The surface this nanobody covers is a patch of strands and loops on a proteinase inhibitor I42 chagasin domain-containing protein from Aquimarina. The strands display hydrophobic side chains, bordered by polar and charged residues. Every structure and binding outcome here is a computed prediction, with no measured affinity behind it.

Target sequence: MKHIICIIFCILSLNTINAQDSTKVEAPKIITKLKLGQTLDFNSTSIKFLRVTEDSRCPSGVNCIWAGQAKLIIGIYENDTLKEEKELVFGVKGINPKRMEEVFTIDKKTIYGYTVSPYPKDKEKIAPENYYLELVVK

Starting nanobody: DVQLVESGGGVVQPGGSLRLSCVASGYGVDANSMGWYRQAPGKEREKVAHIDKSGTTYYADSAKGRFTISRDESKNTVYLQMNSLRPEDTAAYYCRAGRIEYLKGYWGQGTLVTVSS

The predicted pose of the binder on its target:
């Protein structure tokens, strides 16, 4: 079923400024996964997921008083030289639960840590080799 | 937009040499860093060498003393001279233009290097 009503409505709006063209959308986000111990190389700059220092997140299937958090360390290298170790924190209660963790900024673009996986389940400990960090560019 | 085209791969005997080329369009090879990466079957892609914006070169331990990265700005081309090739150098070789704000960067399609007797 095709309705002609939309076409007629657009024609009747000749007196309004056309504001339908927006070009302010940023370049597409690219999500990639970085395993614990893995390095993501960009020629001169590289980022390594060095270690997880805390994982107190409340497991699925468990009742907890607090949601908990995961803390991890990222190494930022320039020309294969470590320049900075940076702590990322996920699952922190309350201030901005949608906040991504900033990793690195250059030329008005920023790489963020989006989430750390897997999420804990029941009483099982996550084996270190199973951790990965999802990265995005904004 | 940005295109990178690798060439120069082939089959060579151990101890031989190959020169890989990466011709860029839509991107100046001196505008930012450029790098060479390789991926052997069943392995993760690894950086072999890179040249930074200033022209300084850097090498993975597996490449030091055997490989040389260079660029020719007049041809908008980056090279990888590979000498003393070994069977473990067998891989697909990829050129990359590095803009950090794009996690994946810009990649070529790759050129295959096979080192076997």

Numbering runs sequentially along each chain, without an antibody scheme. Edited residues are always the binder's, and the starting design is the first running best.

The first variant has threonine in place of Ser33, a CDR1 residue that rests against the target's Asn43 and hydrogen bonds to it. The predicted loss is large, with no dependable pose. Threonine keeps the hydroxyl, so its extra methyl may be the difficulty.

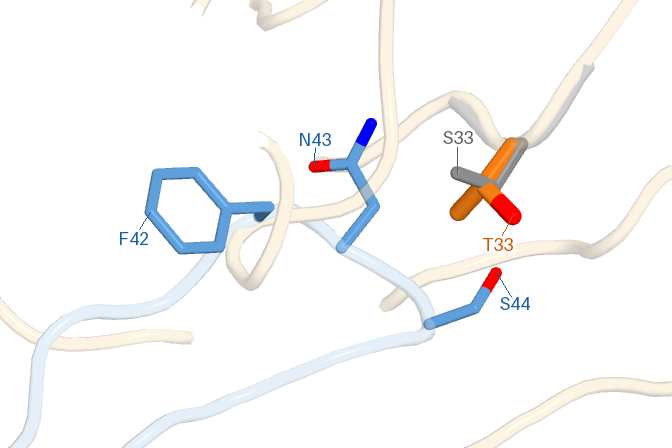
Threonine (orange) in place of Ser33 (gray), overlaid on the earlier pose, with the target's Phe42, Asn43 and Ser44 in blue. Dashes in these pictures mark polar contacts in a single prediction; some don't hold up in repeat predictions, and the text doesn't count them.

Next come tyrosine in place of Asp52, which grazes the target's Ser44 and Asn79 from CDR2, and threonine in place of Arg96, which reaches the target's Asp41, Phe42 and Asn43 from CDR3. Together they give a predicted loss and an uncertain placement. Threonine lacks arginine's reach, but either edit could be responsible.

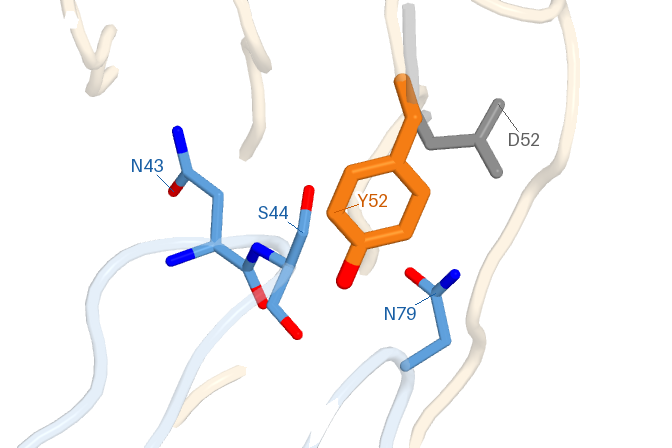
Tyrosine in place of Asp52, overlaid on the earlier pose near the target's Asn43, Ser44 and Asn79.

Another variant has only lysine in place of Arg96, which hydrogen bonds to the backbone of the target's Asp41 and lies against Phe42. A large predicted loss follows, and the binder finds no settled position. The charge is preserved, so arginine's broader head may matter in these surroundings.

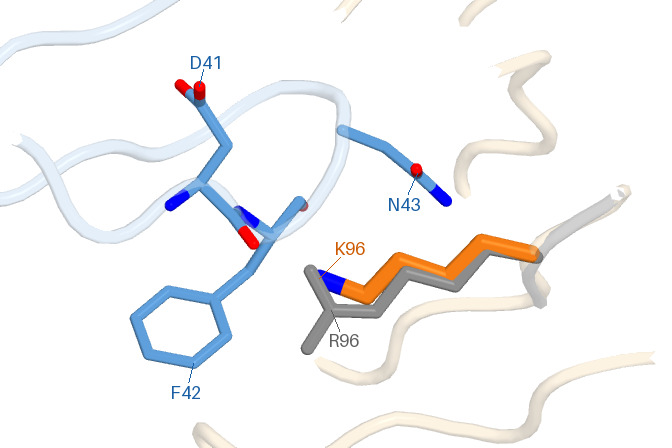
Lysine in place of Arg96, overlaid on the earlier pose beside the target's Asp41, Phe42 and Asn43.

Tyrosine in place of Met34, a CDR1 residue just brushing the target's Asn43, is paired with methionine in place of Gly105, which has no lasting contact from CDR3. This is a predicted gain and becomes the running best. Tyr34 remains marginal, while Met105 lies against the target's Asp41 and Phe42. The binder's Arg96 gains a salt bridge to Asp41, although its Tyr37 and Tyr58 each give up a hydrogen bond. Covering more of Phe42 plausibly helps, but the edits are not tested apart.

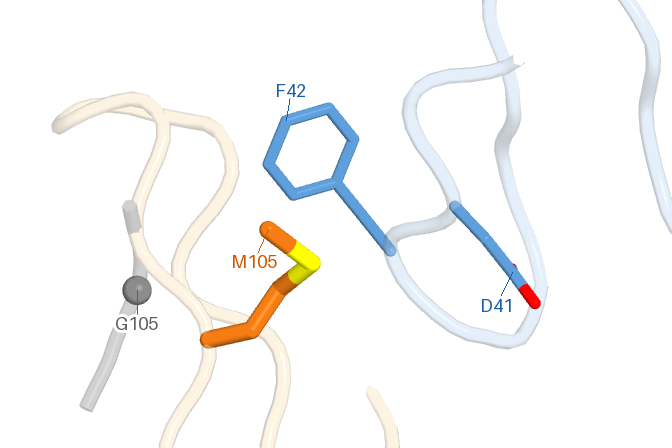
Methionine in place of Gly105, with the target's Asp41 and Phe42.

Lysine in place of Arg96 returns on this background, where the arginine touches the target's Asp41 and forms a salt bridge with it. Now it brings a predicted gain and is carried forward. Lys96 keeps the hydrogen bonds to Asp41 and Asn43 but drops the salt bridge, so the contacts do not explain the improvement. The reversal suggests that this position's preference depends on residue 34, residue 105 or both.

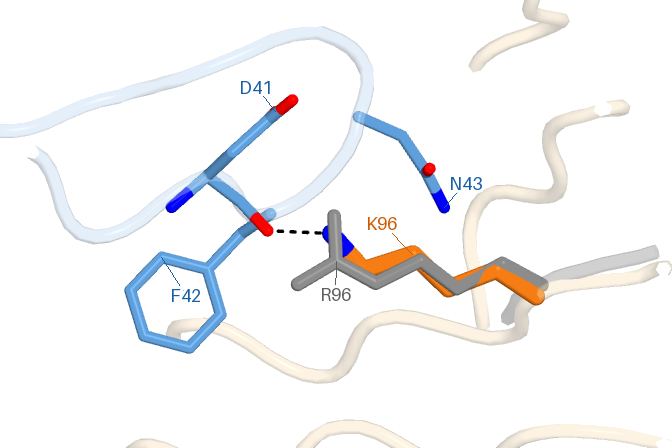
Lysine in place of Arg96, with the target's Asp41, Phe42 and Asn43.

The next variant has glycine in place of His50 and proline in place of Glu101. From CDR2, His50 contacts the target's Asn43 and Ser44 and hydrogen bonds to Asn79; from CDR3, Glu101 leans on the target's Lys109, near Asp107. The prediction is a large loss, without a reliable pose. Removing a polar anchor or constraining the loop could each account for it.

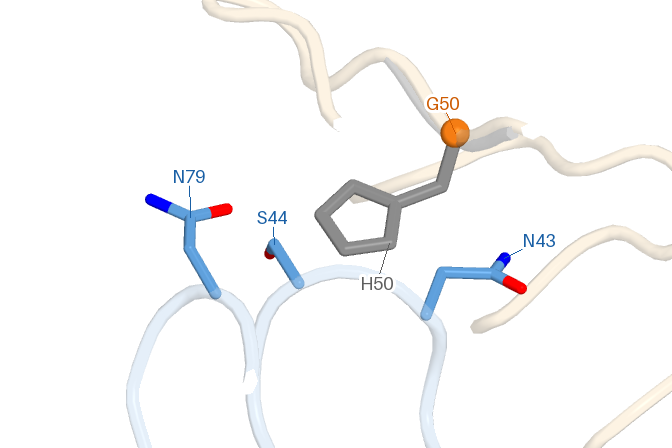
Glycine in place of His50, overlaid on the earlier pose near the target's Asn43, Ser44 and Asn79.

Leucine in place of Gly35, which sits at the edge of contact with the target's Asn43, comes with serine in place of Tyr58, a CDR2 residue touching the target's Asn79 and hydrogen bonding to Asp80. The pair produces a large predicted loss and no clear docking position. Leucine may crowd Asn43, and serine probably cannot span the distance that tyrosine does.

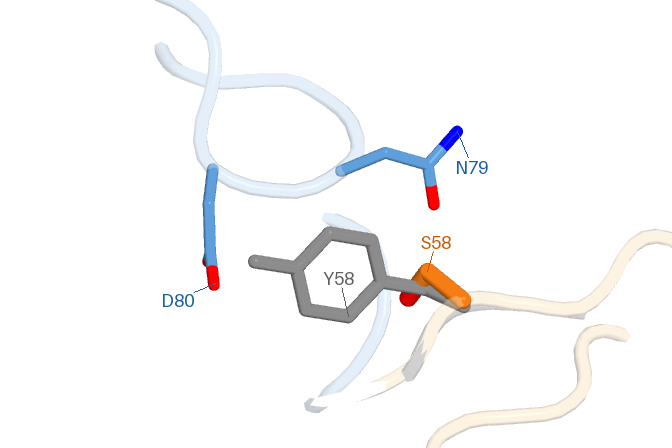
Serine in place of Tyr58, overlaid on the earlier pose beside the target's Asn79 and Asp80.

Arginine in place of Glu101 reverses a charge that lies against the target's Lys109 and close to its Asp107. The result is a large predicted loss, with the pose unresolved. Although arginine would relieve the repulsion from Asp107, it sets a positive charge beside Lys109, which may cost more.

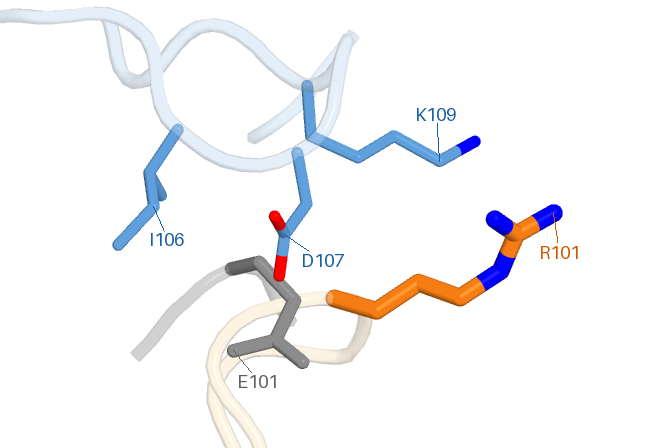
Arginine in place of Glu101, overlaid on the earlier pose near the target's Ile106, Asp107 and Lys109.

Two peripheral edits follow: asparagine in place of Asp30, which makes no regular contact from CDR1, and glutamate in place of Lys104, which skims the target's Ile30 and Phe42 from CDR3. They yield a predicted gain, and both join the running best. Asn30 stays clear of the target, Glu104 only grazes Phe42, and the binder's His50 loses its hydrogen bond to Asn43. These contacts leave the gain unexplained.

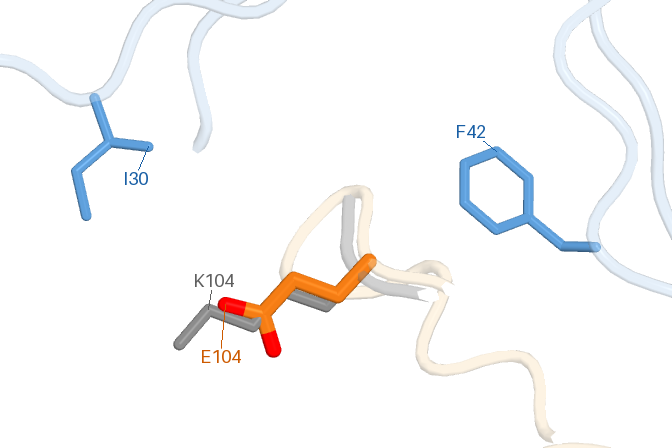
Glutamate in place of Lys104, with the target's Ile30 and Phe42.

Proline in place of Gly35, on the fringe of the target's Asn43, is combined with phenylalanine in place of Tyr102, a CDR3 residue resting on the target's Lys109. A large loss is predicted, and no trustworthy pose emerges. Phenylalanine removes only a hydroxyl, whereas proline could distort the binder's strand, making it the likelier but unproven cause.

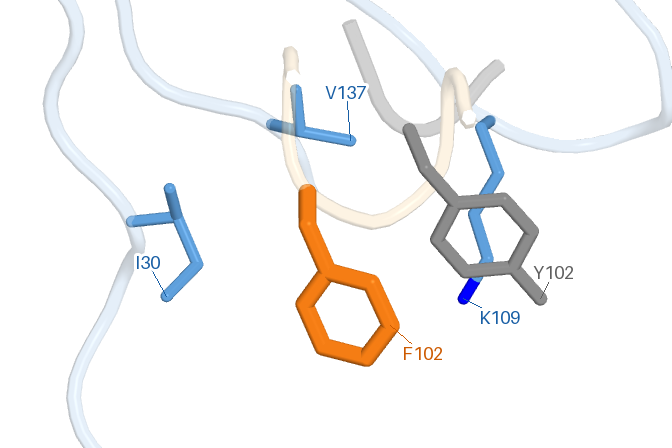
Phenylalanine in place of Tyr102, with the target's Ile30, Lys109 and Val137.

Threonine in place of Ser33 now accompanies alanine in place of Gly98. The serine hydrogen bonds to the target's Asn43 and the backbone of Phe42, while the CDR3 glycine hardly reaches either. The variant shows a predicted loss. Ala98 settles against Phe42, but Thr33, though still holding Asn43, lacks the bond to Phe42. Its earlier showing makes threonine the main suspect.

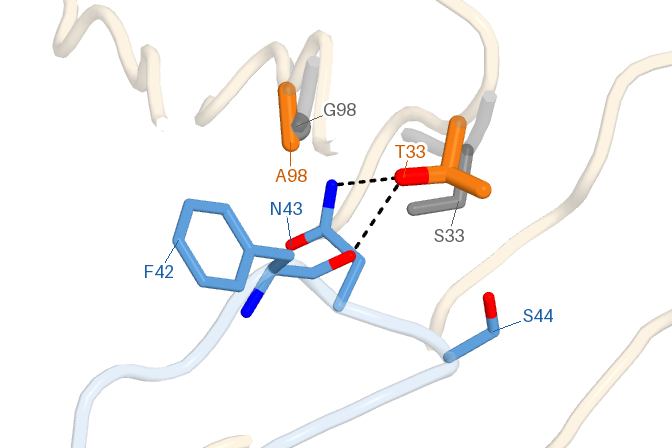
Threonine in place of Ser33 and alanine in place of Gly98, with the target's Phe42, Asn43 and Ser44.

Within CDR3, lysine in place of Arg99, which just meets the target's Phe42, is tried with arginine in place of Leu103, which nestles among the target's Thr32, Phe42, Ile111, Leu135, Val136 and Val137. The predicted loss is large, and the complex has no convincing arrangement. Pushing a charge into that largely hydrophobic patch is the probable cause, though it is not isolated.

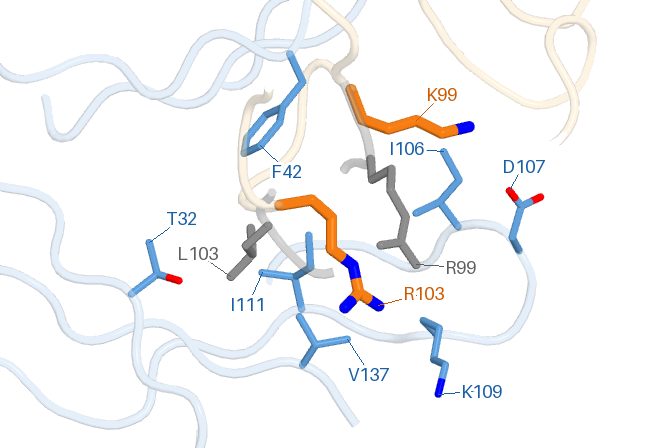
Arginine in place of Leu103 and lysine in place of Arg99, overlaid on the earlier pose near the target's Phe42, Ile111 and Val137.

Tyrosine in place of Asn32, a CDR1 residue hydrogen bonded to the target's Asp107, joins arginine in place of Glu101, the neighbor of the target's Lys109. This gives a predicted loss. Tyr32 makes no lasting contact, while Arg101 touches Asp107 and Lys109 and hydrogen bonds to the Asp107 backbone. The binder's Leu103 also slips off the target's Thr32. Arginine's new bond apparently cannot offset the costs, which may again include repulsion from Lys109.

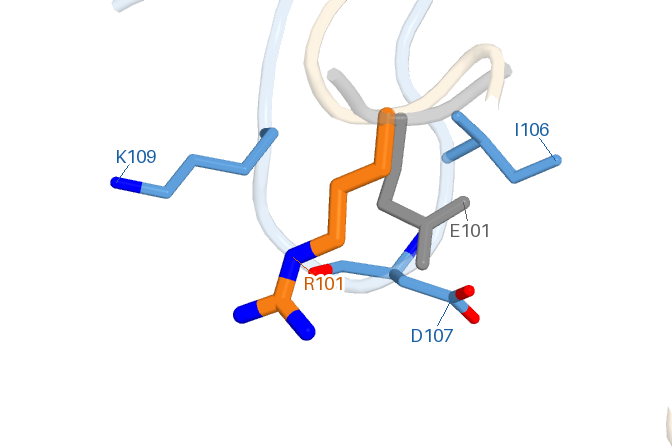
Arginine in place of Glu101, with the target's Ile106, Asp107 and Lys109.

Leucine in place of Asn32, the partner of the target's Asp107, is paired with alanine in place of Gly98, which sits loosely by the target's Phe42 and Asn43. A predicted gain makes this the running best. Leu32 has no regular contact, so the bond to Asp107 appears dispensable. Ala98 lies on Phe42 and the binder's Tyr37 returns to the target's Asp41, although Ser33 and Lys96 each shed a hydrogen bond. Alanine's methyl may fill a small gap, but the credit belongs to the pair.

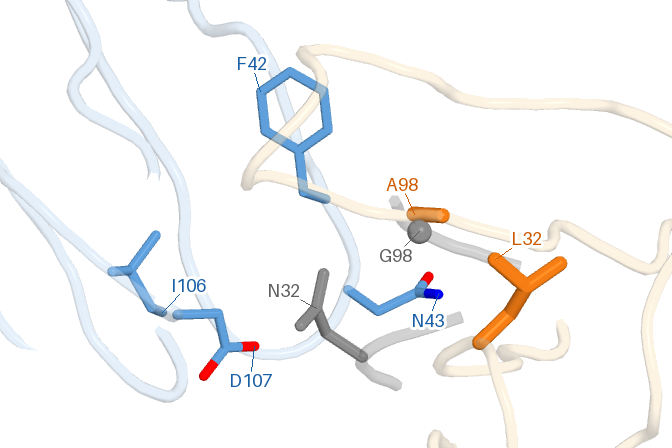
Alanine in place of Gly98 and leucine in place of Asn32, with the target's Phe42, Asn43, Ile106 and Asp107.

Another variant combines threonine in place of Ser33, which bonds twice to the target's Asn43, with tryptophan in place of Leu103, the occupant of the hydrophobic patch. It suffers a large predicted loss. The pose shifts, and Thr33 loses its backbone bond to Asn43. Trp103 reaches the target's Ile30 and Leu40 and keeps Phe42, Ile111 and Val137, but leaves Thr32, Leu135 and Val136. The ring may be too bulky, although threonine could also be to blame.

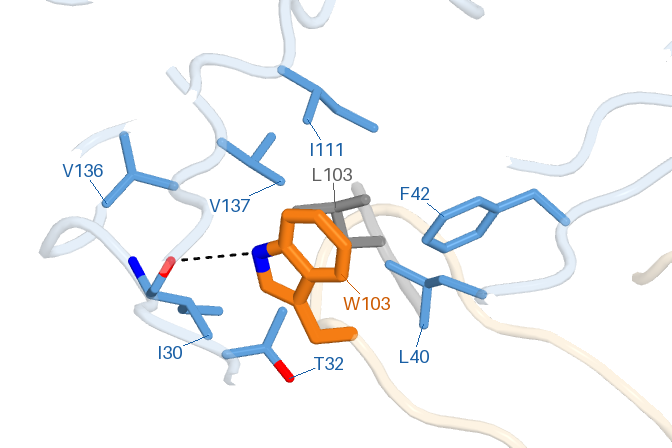
Tryptophan in place of Leu103, with target residues including Ile30, Leu40, Phe42, Ile111 and Val137.

Glycine in place of Glu101 removes the side chain lying against the target's Lys109 and near Asp107. The outcome is a predicted loss. Gly101 only skims the target's Ile106, Lys109 and Val137, though the binder's Ile100 picks up the target's Ile111. Glutamate's contact with Lys109 seems to outweigh its awkward closeness to Asp107, and glycine may also loosen the loop.

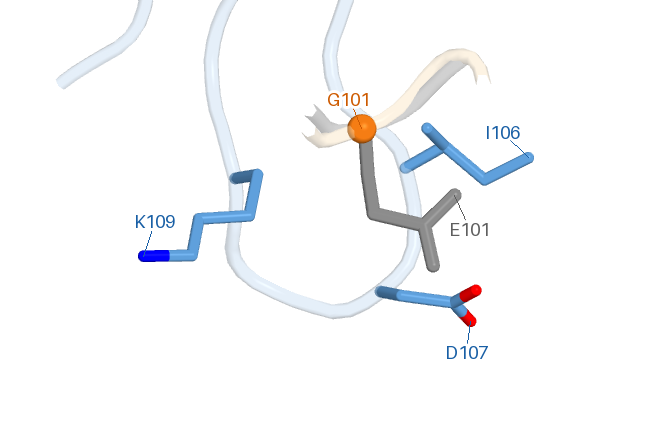
Glycine in place of Glu101, with the target's Ile106, Asp107 and Lys109.

Glutamine in place of His50, which touches the target's Asn43 and Ser44 and hydrogen bonds to Asn79, comes with aspartate in place of Arg99, at the margin of the target's Phe42. The pair brings a large predicted loss and no well-defined pose. Glutamine may not reproduce the ring's fit, or the charge reversal may unsettle CDR3.

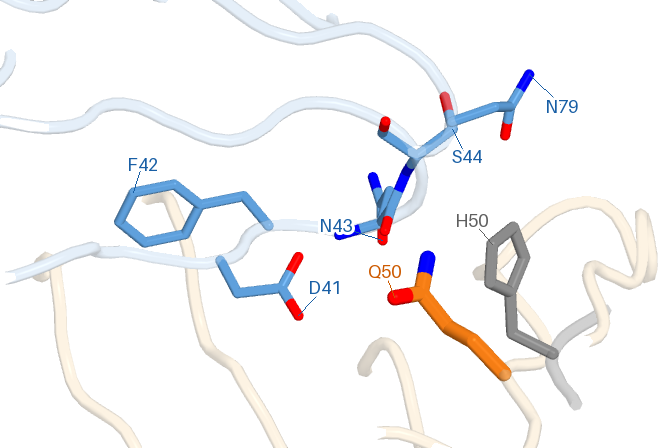
Glutamine in place of His50, overlaid on the earlier pose near the target's Asn43, Ser44 and Asn79.

The best design overall carries Asn30, Leu32, Tyr34, Lys96, Ala98, Glu104 and Met105. It represents a large predicted gain over the start, with an interface modelled at moderate confidence.

Final nanobody: DVQLVESGGGVVQPGGSLRLSCVASGYGVNALSYGWYRQAPGKEREKVAHIDKSGTTYYADSAKGRFTISRDESKNTVYLQMNSLRPEDTAAYYCKAARIEYLEMYWGQGTLVTVSS

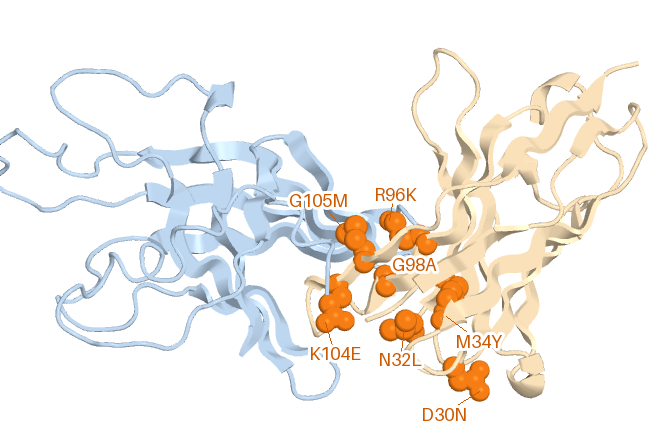
The final complex, with the target pale blue, the binder pale orange and the side chains that differ from the start as orange spheres.

The predictions favor a binder that surrounds the target's Phe42 with nonpolar side chains, here Ala98, Ile100, Leu103 and Met105 of CDR3. Leu103 also covers the patch around the target's Ile111 and Val137, while Ile100 reaches its Phe104 and Ile106.

The target's polar loops call for polar partners. The binder's small Ser33 and framework Tyr37 hydrogen bond to Asn43, and its His50 and Tyr58 meet Asn79. In the final model, positive charges answer the target's aspartates: Lys47 pairs with Asp41 and Asp80, Lys53 with Asp107, and Lys96 with Asp41, though lysine at 96 is favored only after the edits at 34 and 105. Glutamate at 101 suits the target's Lys109 better than arginine or glycine does.

The predictions argue against threonine at binder position 33. Less certainly, since these edits come only in pairs, they also discourage replacing Gly35 or His50, and putting a charge or a bulky ring at 103.